The target is ribonuclease VapC from Intrasporangiaceae, a member of a family of RNA-cleaving bacterial toxins. Its binding site spans helices and loops, mixing nonpolar side chains with aspartates and arginines.

Target sequence: MIVLDASALVDVLVDAPTRLSIEEHLRSADEVLAPELLLIEAASALWRLQRGDLLTEADASEGVSALQRFPVTLVSHDLLLDHAWQLRHSHRITDAFYVALAAHLRVPLLTTDYRLARGVAGVSVISIA

The starting design, a 90-residue minibinder: SKKLSSKDQQEILKELIDLLISRGKKIDDVEEVMDKFIDARKEKGYDGEVSPYAALKFAKNFIYKKGDLDDDDLSEDEILAIFKKKLQEQ

Here is the predicted structure of the unmutated complex.
């Protein structure tokens, strides 16, 4: 099992140079999991990239379509909230849900966001850059 | 589609650094930071023209690695606005 953060998912959705390395890790995992907020963060990132002219409207729309079909098991936030709250001094609260899930399952967290990778204690982080 | 040259990427980084300094971030040697950016890009094979998204991801990770940025230093929207301005100049 592996926990997927939004930064790594967005790289797959927009076919970034890191895509193949990310997909190799995902293919090796029995199951890919994330907090429910994964969908919100990925969609927000795609919209932000379109507004910034880093993605065309067509590419952003294709990214959302791929997001809707992405094989990921979403974990309810109410199961993670108490642990995520305990992490608020070390992480942004949204990042804390991913860290809490990875810690609970005792599985790696897959990310391309250096901010998330640098502050994680007690969780194995696969940081692709 | 559009690409960003090595020069474009260096100019963007300089603008991001200047913005950080204007907000009180202490950066002792900007020339050294720029030299490290150039070297890091070369090591990753990014020293030519790259997609805007690749340039964005590299610049963000470089800044976050060099500076301990939080939500109050530079927002995602501010970084994107600088990239958008550079792309419009083409």
């Amino acid at each position: 099992m592996i926990v997927l953060d939004a930064s790594a998912l967005v790289d797959v959705l927009v076919d970034a140079p890191t895509r193949l390395s990310i997909e190799e890790h995902l293919r090796s995992a029995d199951e890919v999991l994330a907090p429910e907020l994964l969908l919100i963060e990925a969609a927000s990132a795609l919209w932000r990239l379109q507004r910034g002219d880093l993605l065309t409207e067509a590419d952003a729309s294709e990214g959302v379509s791929a997001l809707q079909r992405f094989p990921v098991t979403l974990v309810s936030h109410d199961l993670l909230l108490d642990h995520a709250w305990q992490l608020r001094h070390s992480h942004r609260i949204t990042d804390a849900f991913y860290v809490a899930l990875a810690a609970h399952l005792r599985v790696p967290l897959l990310t391309t966001d250096y901010r998330l990778a640098r502050g994680v204690a007690g969780v194995s982080v696969i940081s692709i850059a | 589609s559009k690409k960003l040259s090595s020069k474009d990427q260096q100019e963007i980084l300089k603008e991001l650094i200047d913005l950080l300094i204007s907000r009180g971030k202490k950066i002792d040697d900007v020339e050294e930071v720029m030299d490290k950016f150039i070297d890091a890009r070369k090591e990753k094979g990014y020293d030519g023209e790259v997609s805007p998204y690749a340039a964005l991801k590299f610049a963000k990770n470089f800044i976050y690695k060099k500076g301990d940025l939080d939500d109050d230093d530079l927002s995602e929207d501010e970084i994107l606005a600088i990239f958008k301005k550079k792309l419009q100049e083409q």

All structures and outcomes here are computed, and none has been measured. Each step compares a mutation in the binder with the working design, the best one so far.

Q: How does predicted affinity change with Tyr53Ala, in the binder's third helix?

A: It falls sharply, and the mutation is dropped. Tyr53 rests against the target's Val10, Asp11, Val14, Ala16 and Leu49, and hydrogen-bonds to Asp11. With alanine, no reliable binding arrangement emerges. A methyl group can neither fill the ring's space nor replace its hydroxyl, which suggests that this tyrosine anchors the interface.

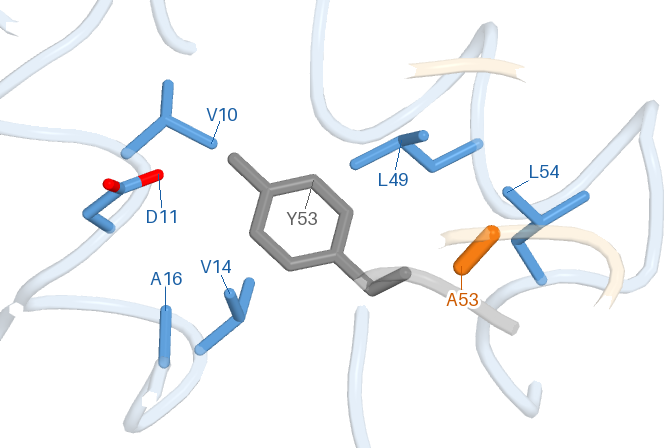
Tyr53Ala, laid onto the earlier design's pose, with the old side chain in gray, the new one in orange, and the target's Val10, Asp11, Val14, Ala16, Leu49 and Leu54 in blue. Here and below, any dashes link polar atoms that lie close in one sampled model; some don't hold up in repeat predictions, and the text doesn't count them.

Q: Would Pro52Leu, one position earlier, leave the binder holding the target any differently?

A: Yes, more weakly by prediction, so proline stays. Pro52 lies against the target's Leu54, whereas the leucine variant cannot be placed with confidence. Both residues are nonpolar, so proline's compact shape or its restraint on the backbone may be what counts.

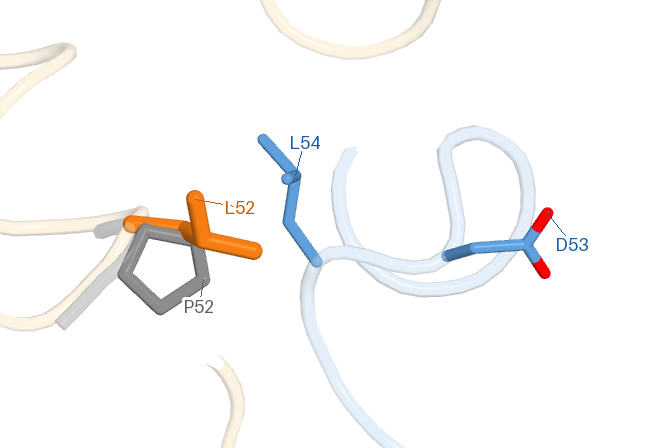
Pro52Leu beside the target's Asp53 and Leu54.

Q: Is there any binding penalty from Pro52Phe, at the same position?

A: Yes, a large predicted penalty, and proline again stays. Its contact with the target's Leu54 gives way to an uncertain docking. Phenylalanine is bulkier than leucine and fares worse still, consistent with limited room here.

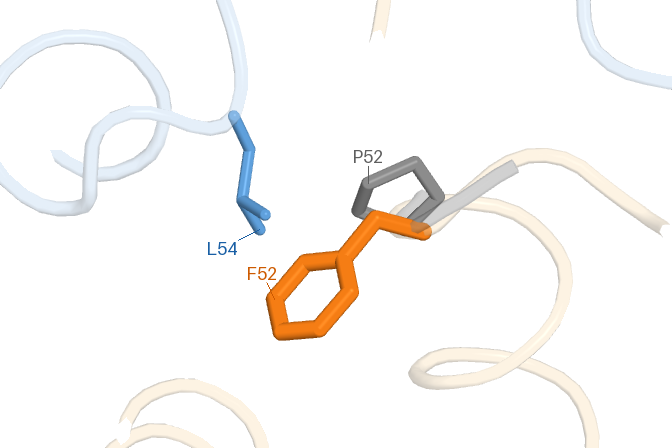
Pro52Phe beside the target's Leu54.

Q: Which way does affinity move with Leu80Ile, in the binder's fourth helix?

A: Upward, in the prediction, and Ile80 enters the working design. Leucine touches the target's Arg48 and Leu54; isoleucine keeps both and adds Gly52, although the binder's Glu76 stops packing against Arg48. Branching nearer the backbone probably gives a closer fit to the surface that glycine leaves open.

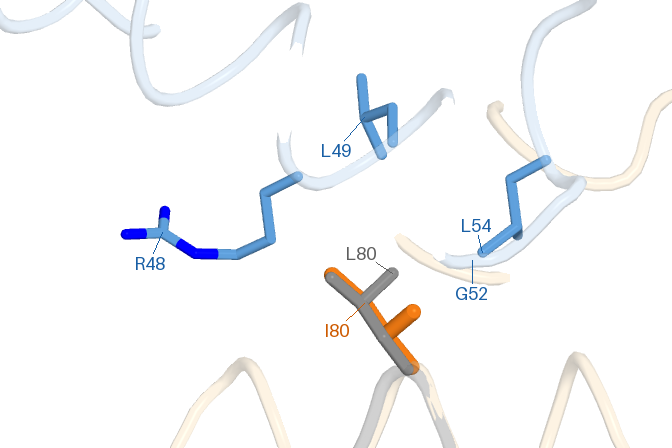
Leu80Ile with the target's Arg48, Leu49, Gly52 and Leu54.

Q: How is binding affected by Lys44Ala, in the binder's second helix?

A: Negatively, as modelled, so lysine is retained. In the working design Lys44 only grazes the target's Ala129, and alanine has no lasting contact. So faint an interaction does not readily explain the decline.

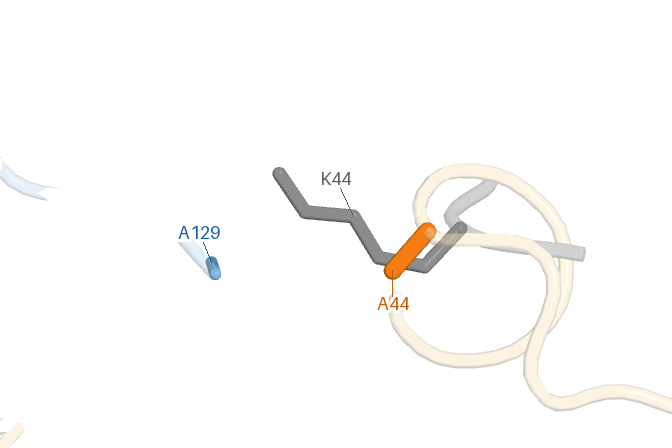
Lys44Ala near the target's Ala129.

Q: Would swapping in Phe83Arg, in the fourth helix, improve the working design?

A: No, it is a major predicted setback and is discarded. Phe83 leans on the target's Leu54, but the arginine variant yields no dependable complex. A charged group is probably a poor neighbor for that nonpolar side chain.

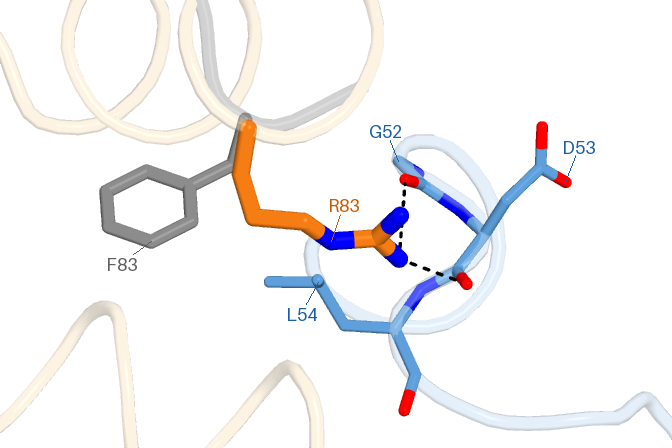
Phe83Arg with the target's Gly52, Asp53 and Leu54.

Q: What happens to predicted affinity with Phe83Val?

A: It holds about steady, and Phe83 remains. Valine still touches the target's Leu54. The binder's Lys84 trades its contacts with Arg51 and Gly52 for a salt bridge to Asp53, its Lys44 settles against Ala129, and its Asn61 loses a hydrogen bond to the Tyr114 backbone. Taken with the arginine result, this suggests that nonpolar character matters more here than an aromatic ring.

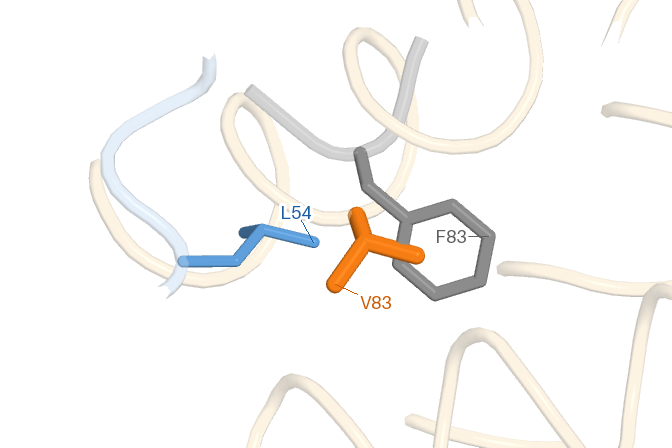
Phe83Val beside the target's Leu54.

Q: Would Leu56Tyr, in the third helix, make the binder hold the target any differently?

A: Yes, it is predicted to bind far more strongly, and Tyr56 joins Ile80 in the working design. Leucine reaches only the target's Leu54, while tyrosine covers Leu49 too. The binder's Tyr53 now meets Leu55 and stops packing on Asp11, though their hydrogen bond survives. The binder's Glu76 also lies against Arg115, near the like-charged Asp113. The broad ring likely buries the target's leucine patch more completely.

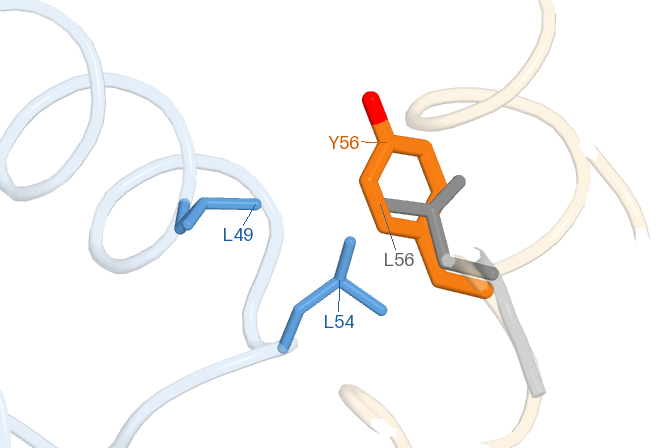
Leu56Tyr with the target's Leu49 and Leu54.

Q: Does Lys84Ala, in the fourth helix, carry any binding penalty?

A: Yes, the prediction shows a penalty, so Lys84 is kept. Lysine hydrogen-bonds to the backbone of the target's Arg51 and lies along Gly52 and Asp53. Alanine retains only Gly52. The binder's Tyr53 regains its packing on Asp11, but that apparently cannot replace lysine's reach and hydrogen-bonding tip.

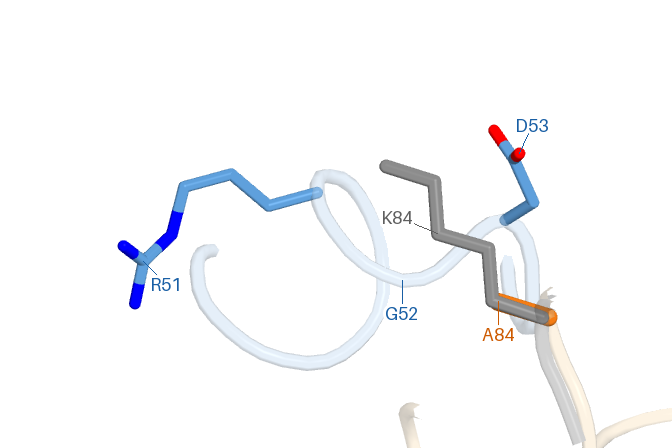
Lys84Ala with the target's Arg51, Gly52 and Asp53.

Q: In which direction does affinity go with Ile80Thr?

A: Downward, by prediction, and isoleucine stays. Threonine keeps the target's Arg48 and Leu54 but loses Gly52, and the binder's Tyr53 leaves Leu55. The binder's Glu76 gains packing on Arg48 and its Asp77 a salt bridge to Arg51, without making up the difference. Threonine branches like isoleucine but is smaller and polar, so the fit seems to need nonpolar bulk as well as shape.

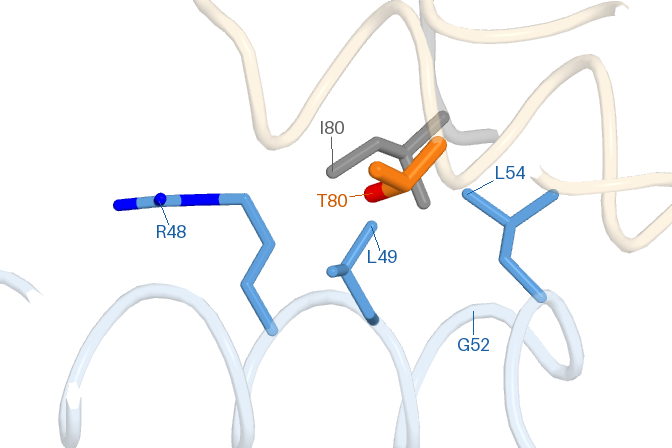
Ile80Thr with the target's Arg48, Leu49, Gly52 and Leu54.

Q: What does Glu78Asp, in the fourth helix, do to binding?

A: Very little in the model, and the working design is unchanged. Neither side chain is in sustained contact with the target, and the charge is preserved, so shortening it probably leaves the interface undisturbed.

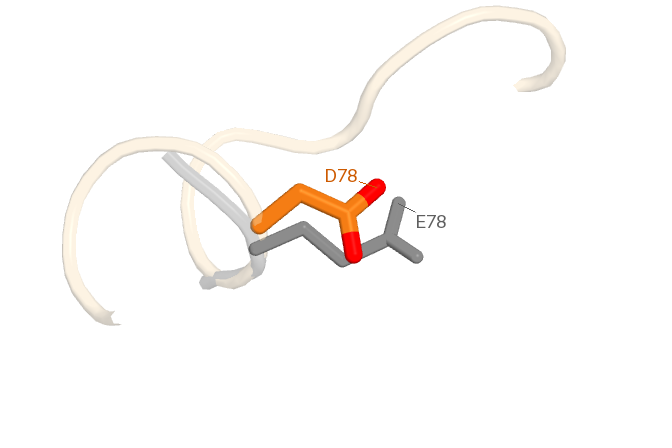
Glu78Asp, with no target residue near enough to be drawn.

Q: Would Lys65Pro, in the third helix, be an improvement on the working design?

A: No, predicted binding suffers a severe setback, and lysine is kept. Lys65 lies against the target's Tyr114, which proline no longer holds. The binder's Tyr64 picks up that ring and its Lys60 moves away from the like-charged Arg115, but its Asn61 loses hydrogen bonds to the backbone of Thr112 and Tyr114. Proline lacks the amide hydrogen a helix relies on and may distort this stretch.

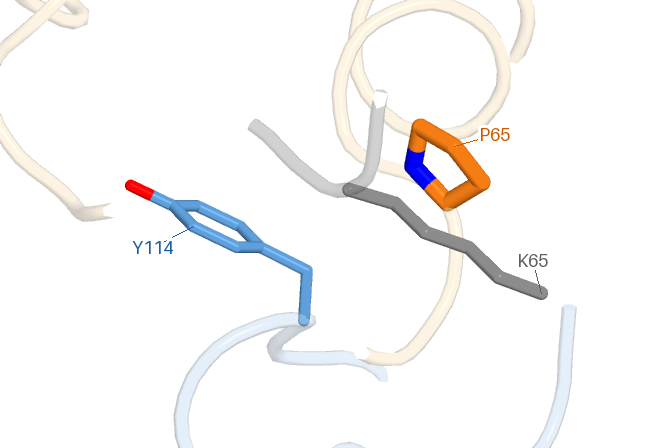
Lys65Pro near the target's Tyr114.

Q: How does predicted affinity respond to Lys65Glu?

A: It stays roughly level, and the mutation is not adopted. Glutamate touches the target's Tyr114 just as lysine does, despite the opposite charge. The position appears to need a helix-compatible residue with a carbon chain to lay against the ring.

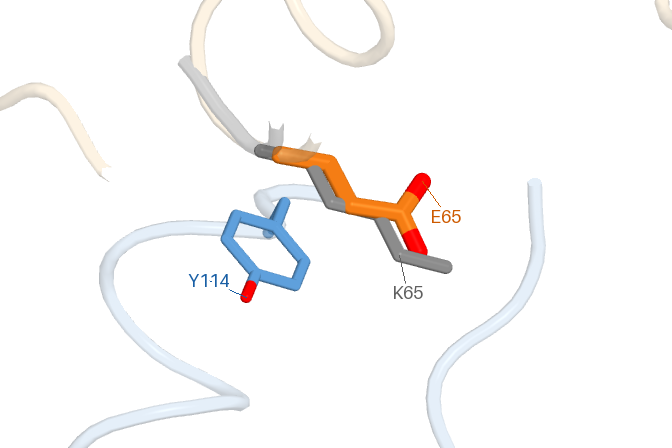
Lys65Glu beside the target's Tyr114.

Q: Would the binder grip the target any differently with Tyr53Ile?

A: Yes, far more weakly in the prediction, so Tyr53 stays. Tyrosine hydrogen-bonds to the target's Asp11 and contacts Val14, Ala16, Leu49 and Leu55; isoleucine touches only Val14 and Leu54. The binder's Pro52 and Phe83 also lose Leu54, and its Lys57 loses a hydrogen bond to Thr112. As with alanine, being nonpolar seems insufficient without tyrosine's long ring and hydroxyl.

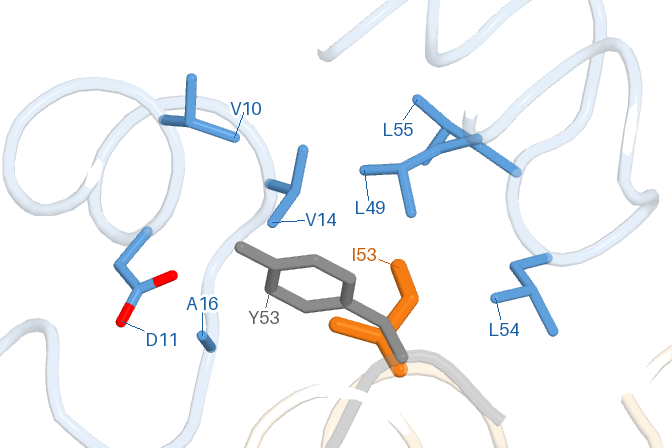
Tyr53Ile with the target's Val10, Asp11, Val14, Ala16, Leu49, Leu54 and Leu55.

Q: Is there a binding penalty for Leu87Glu, in the fourth helix?

A: Yes, a penalty is predicted, and leucine is retained. Leu87 rests against the target's Asp53. Glutamate replaces that contact with a negative charge close to the aspartate's own, making repulsion a likely cause.

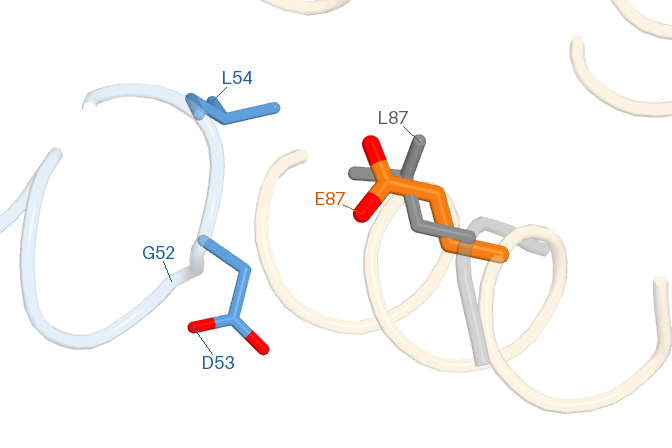
Leu87Glu with the target's Gly52, Asp53 and Leu54.

Q: Where does affinity head with Asp71Glu, in the loop between the third and fourth helices?

A: Nowhere much, as computed, so Asp71 remains. Aspartate forms salt bridges with the target's Arg92 and Arg115, while the longer glutamate keeps only Arg115. An acid may suit this arginine-rich area without needing an exact set of partners.

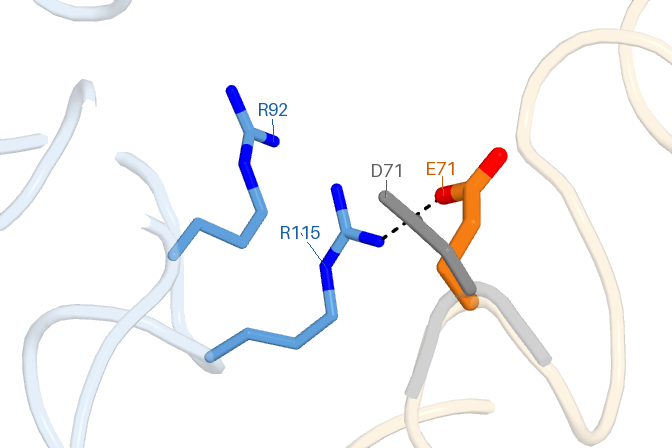
Asp71Glu with the target's Arg92 and Arg115.

Q: How is binding influenced by Glu76Tyr, in the fourth helix?

A: Hardly at all, by prediction, and Glu76 is kept. Glutamate forms salt bridges with the target's Arg48 and Arg115 but sits near the like-charged Asp113. Tyrosine gives up the bridges, still lies against Arg115, and both touches and hydrogen-bonds to Asp113. The binder's Lys60 exchanges its closeness to Arg115 for a salt bridge with Asp113. The gains and losses plausibly cancel.

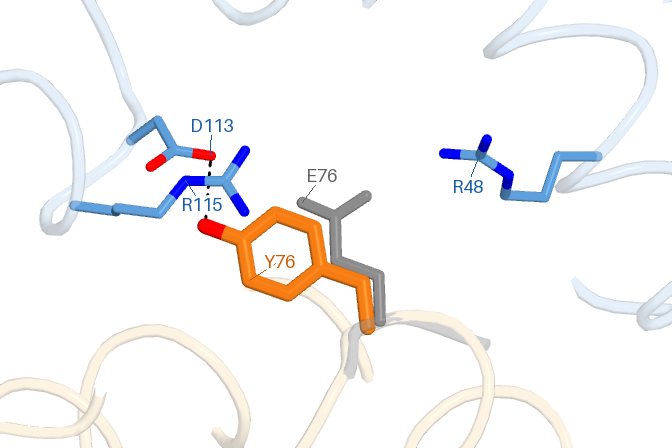
Glu76Tyr with the target's Arg48, Asp113 and Arg115.

Q: Would replacing the working design with its Tyr56Gln variant be an improvement?

A: No, it is a large predicted setback, and tyrosine stays. Glutamine keeps the target's Leu54 but loses Leu49. The binder's Tyr53 shifts from Leu55 toward Val10 and Asp11, its Lys57 gains a hydrogen bond to the Ser7 backbone, and its Glu76 eases away from Asp113 and stops packing on Arg115. Like the original leucine, glutamine misses Leu49, supporting the idea that spanning both target leucines is what helps.

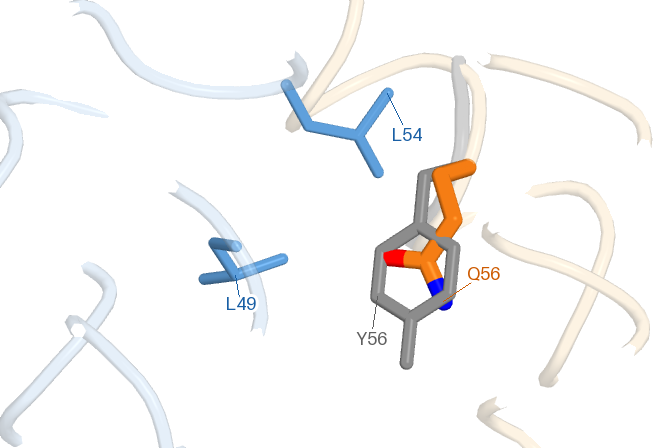
Tyr56Gln with the target's Leu49 and Leu54.

The best design overall carries Leu56Tyr and Leu80Ile. It is predicted to bind far better than the start, with a confidently modelled interface.

Final sequence: SKKLSSKDQQEILKELIDLLISRGKKIDDVEEVMDKFIDARKEKGYDGEVSPYAAYKFAKNFIYKKGDLDDDDLSEDEIIAIFKKKLQEQ

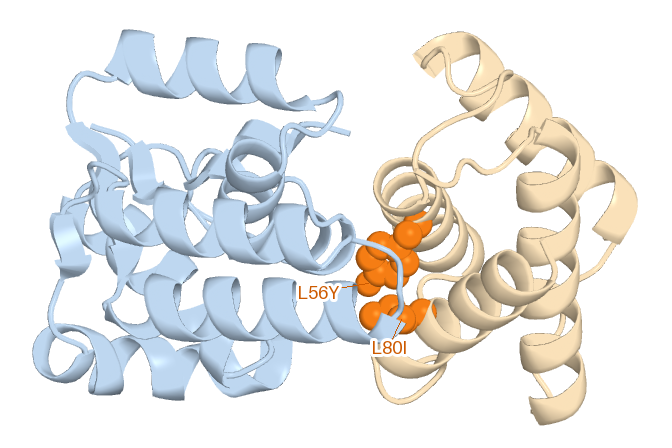
The whole final complex, with the target in pale blue, the binder in pale orange, and the side chains changed by Leu56Tyr and Leu80Ile as orange spheres.

The predictions favor a binder that covers the target's nonpolar surface around Val14, Leu49, Leu54 and Leu55. Binder positions 53 and 56 do best with tyrosine, the first also hydrogen-bonding to the target's Asp11 and the second spanning Leu49 and Leu54. Around that same Leu54, the binder does best with compact proline at 52, isoleucine at 80 and a nonpolar residue at 83. Lysine is favored at 84, where it reaches the target's Arg51 backbone, and at 44, for less clear reasons.

In the final model the binder's Lys57 also pairs with the target's Asp11, its Asn61 bonds to the backbone of Thr112 and Tyr114, and its acidic residues meet the target's arginines, though most of these positions go untested. Binder positions 65, 71, 76 and 78 each tolerate a substitution without gain. The predictions argue against shrinking either key tyrosine, adding bulk at 52, placing polar residues at 80 or positive charge at 83, putting proline into the helix at 65, and setting an acid at 87 beside the target's Asp53.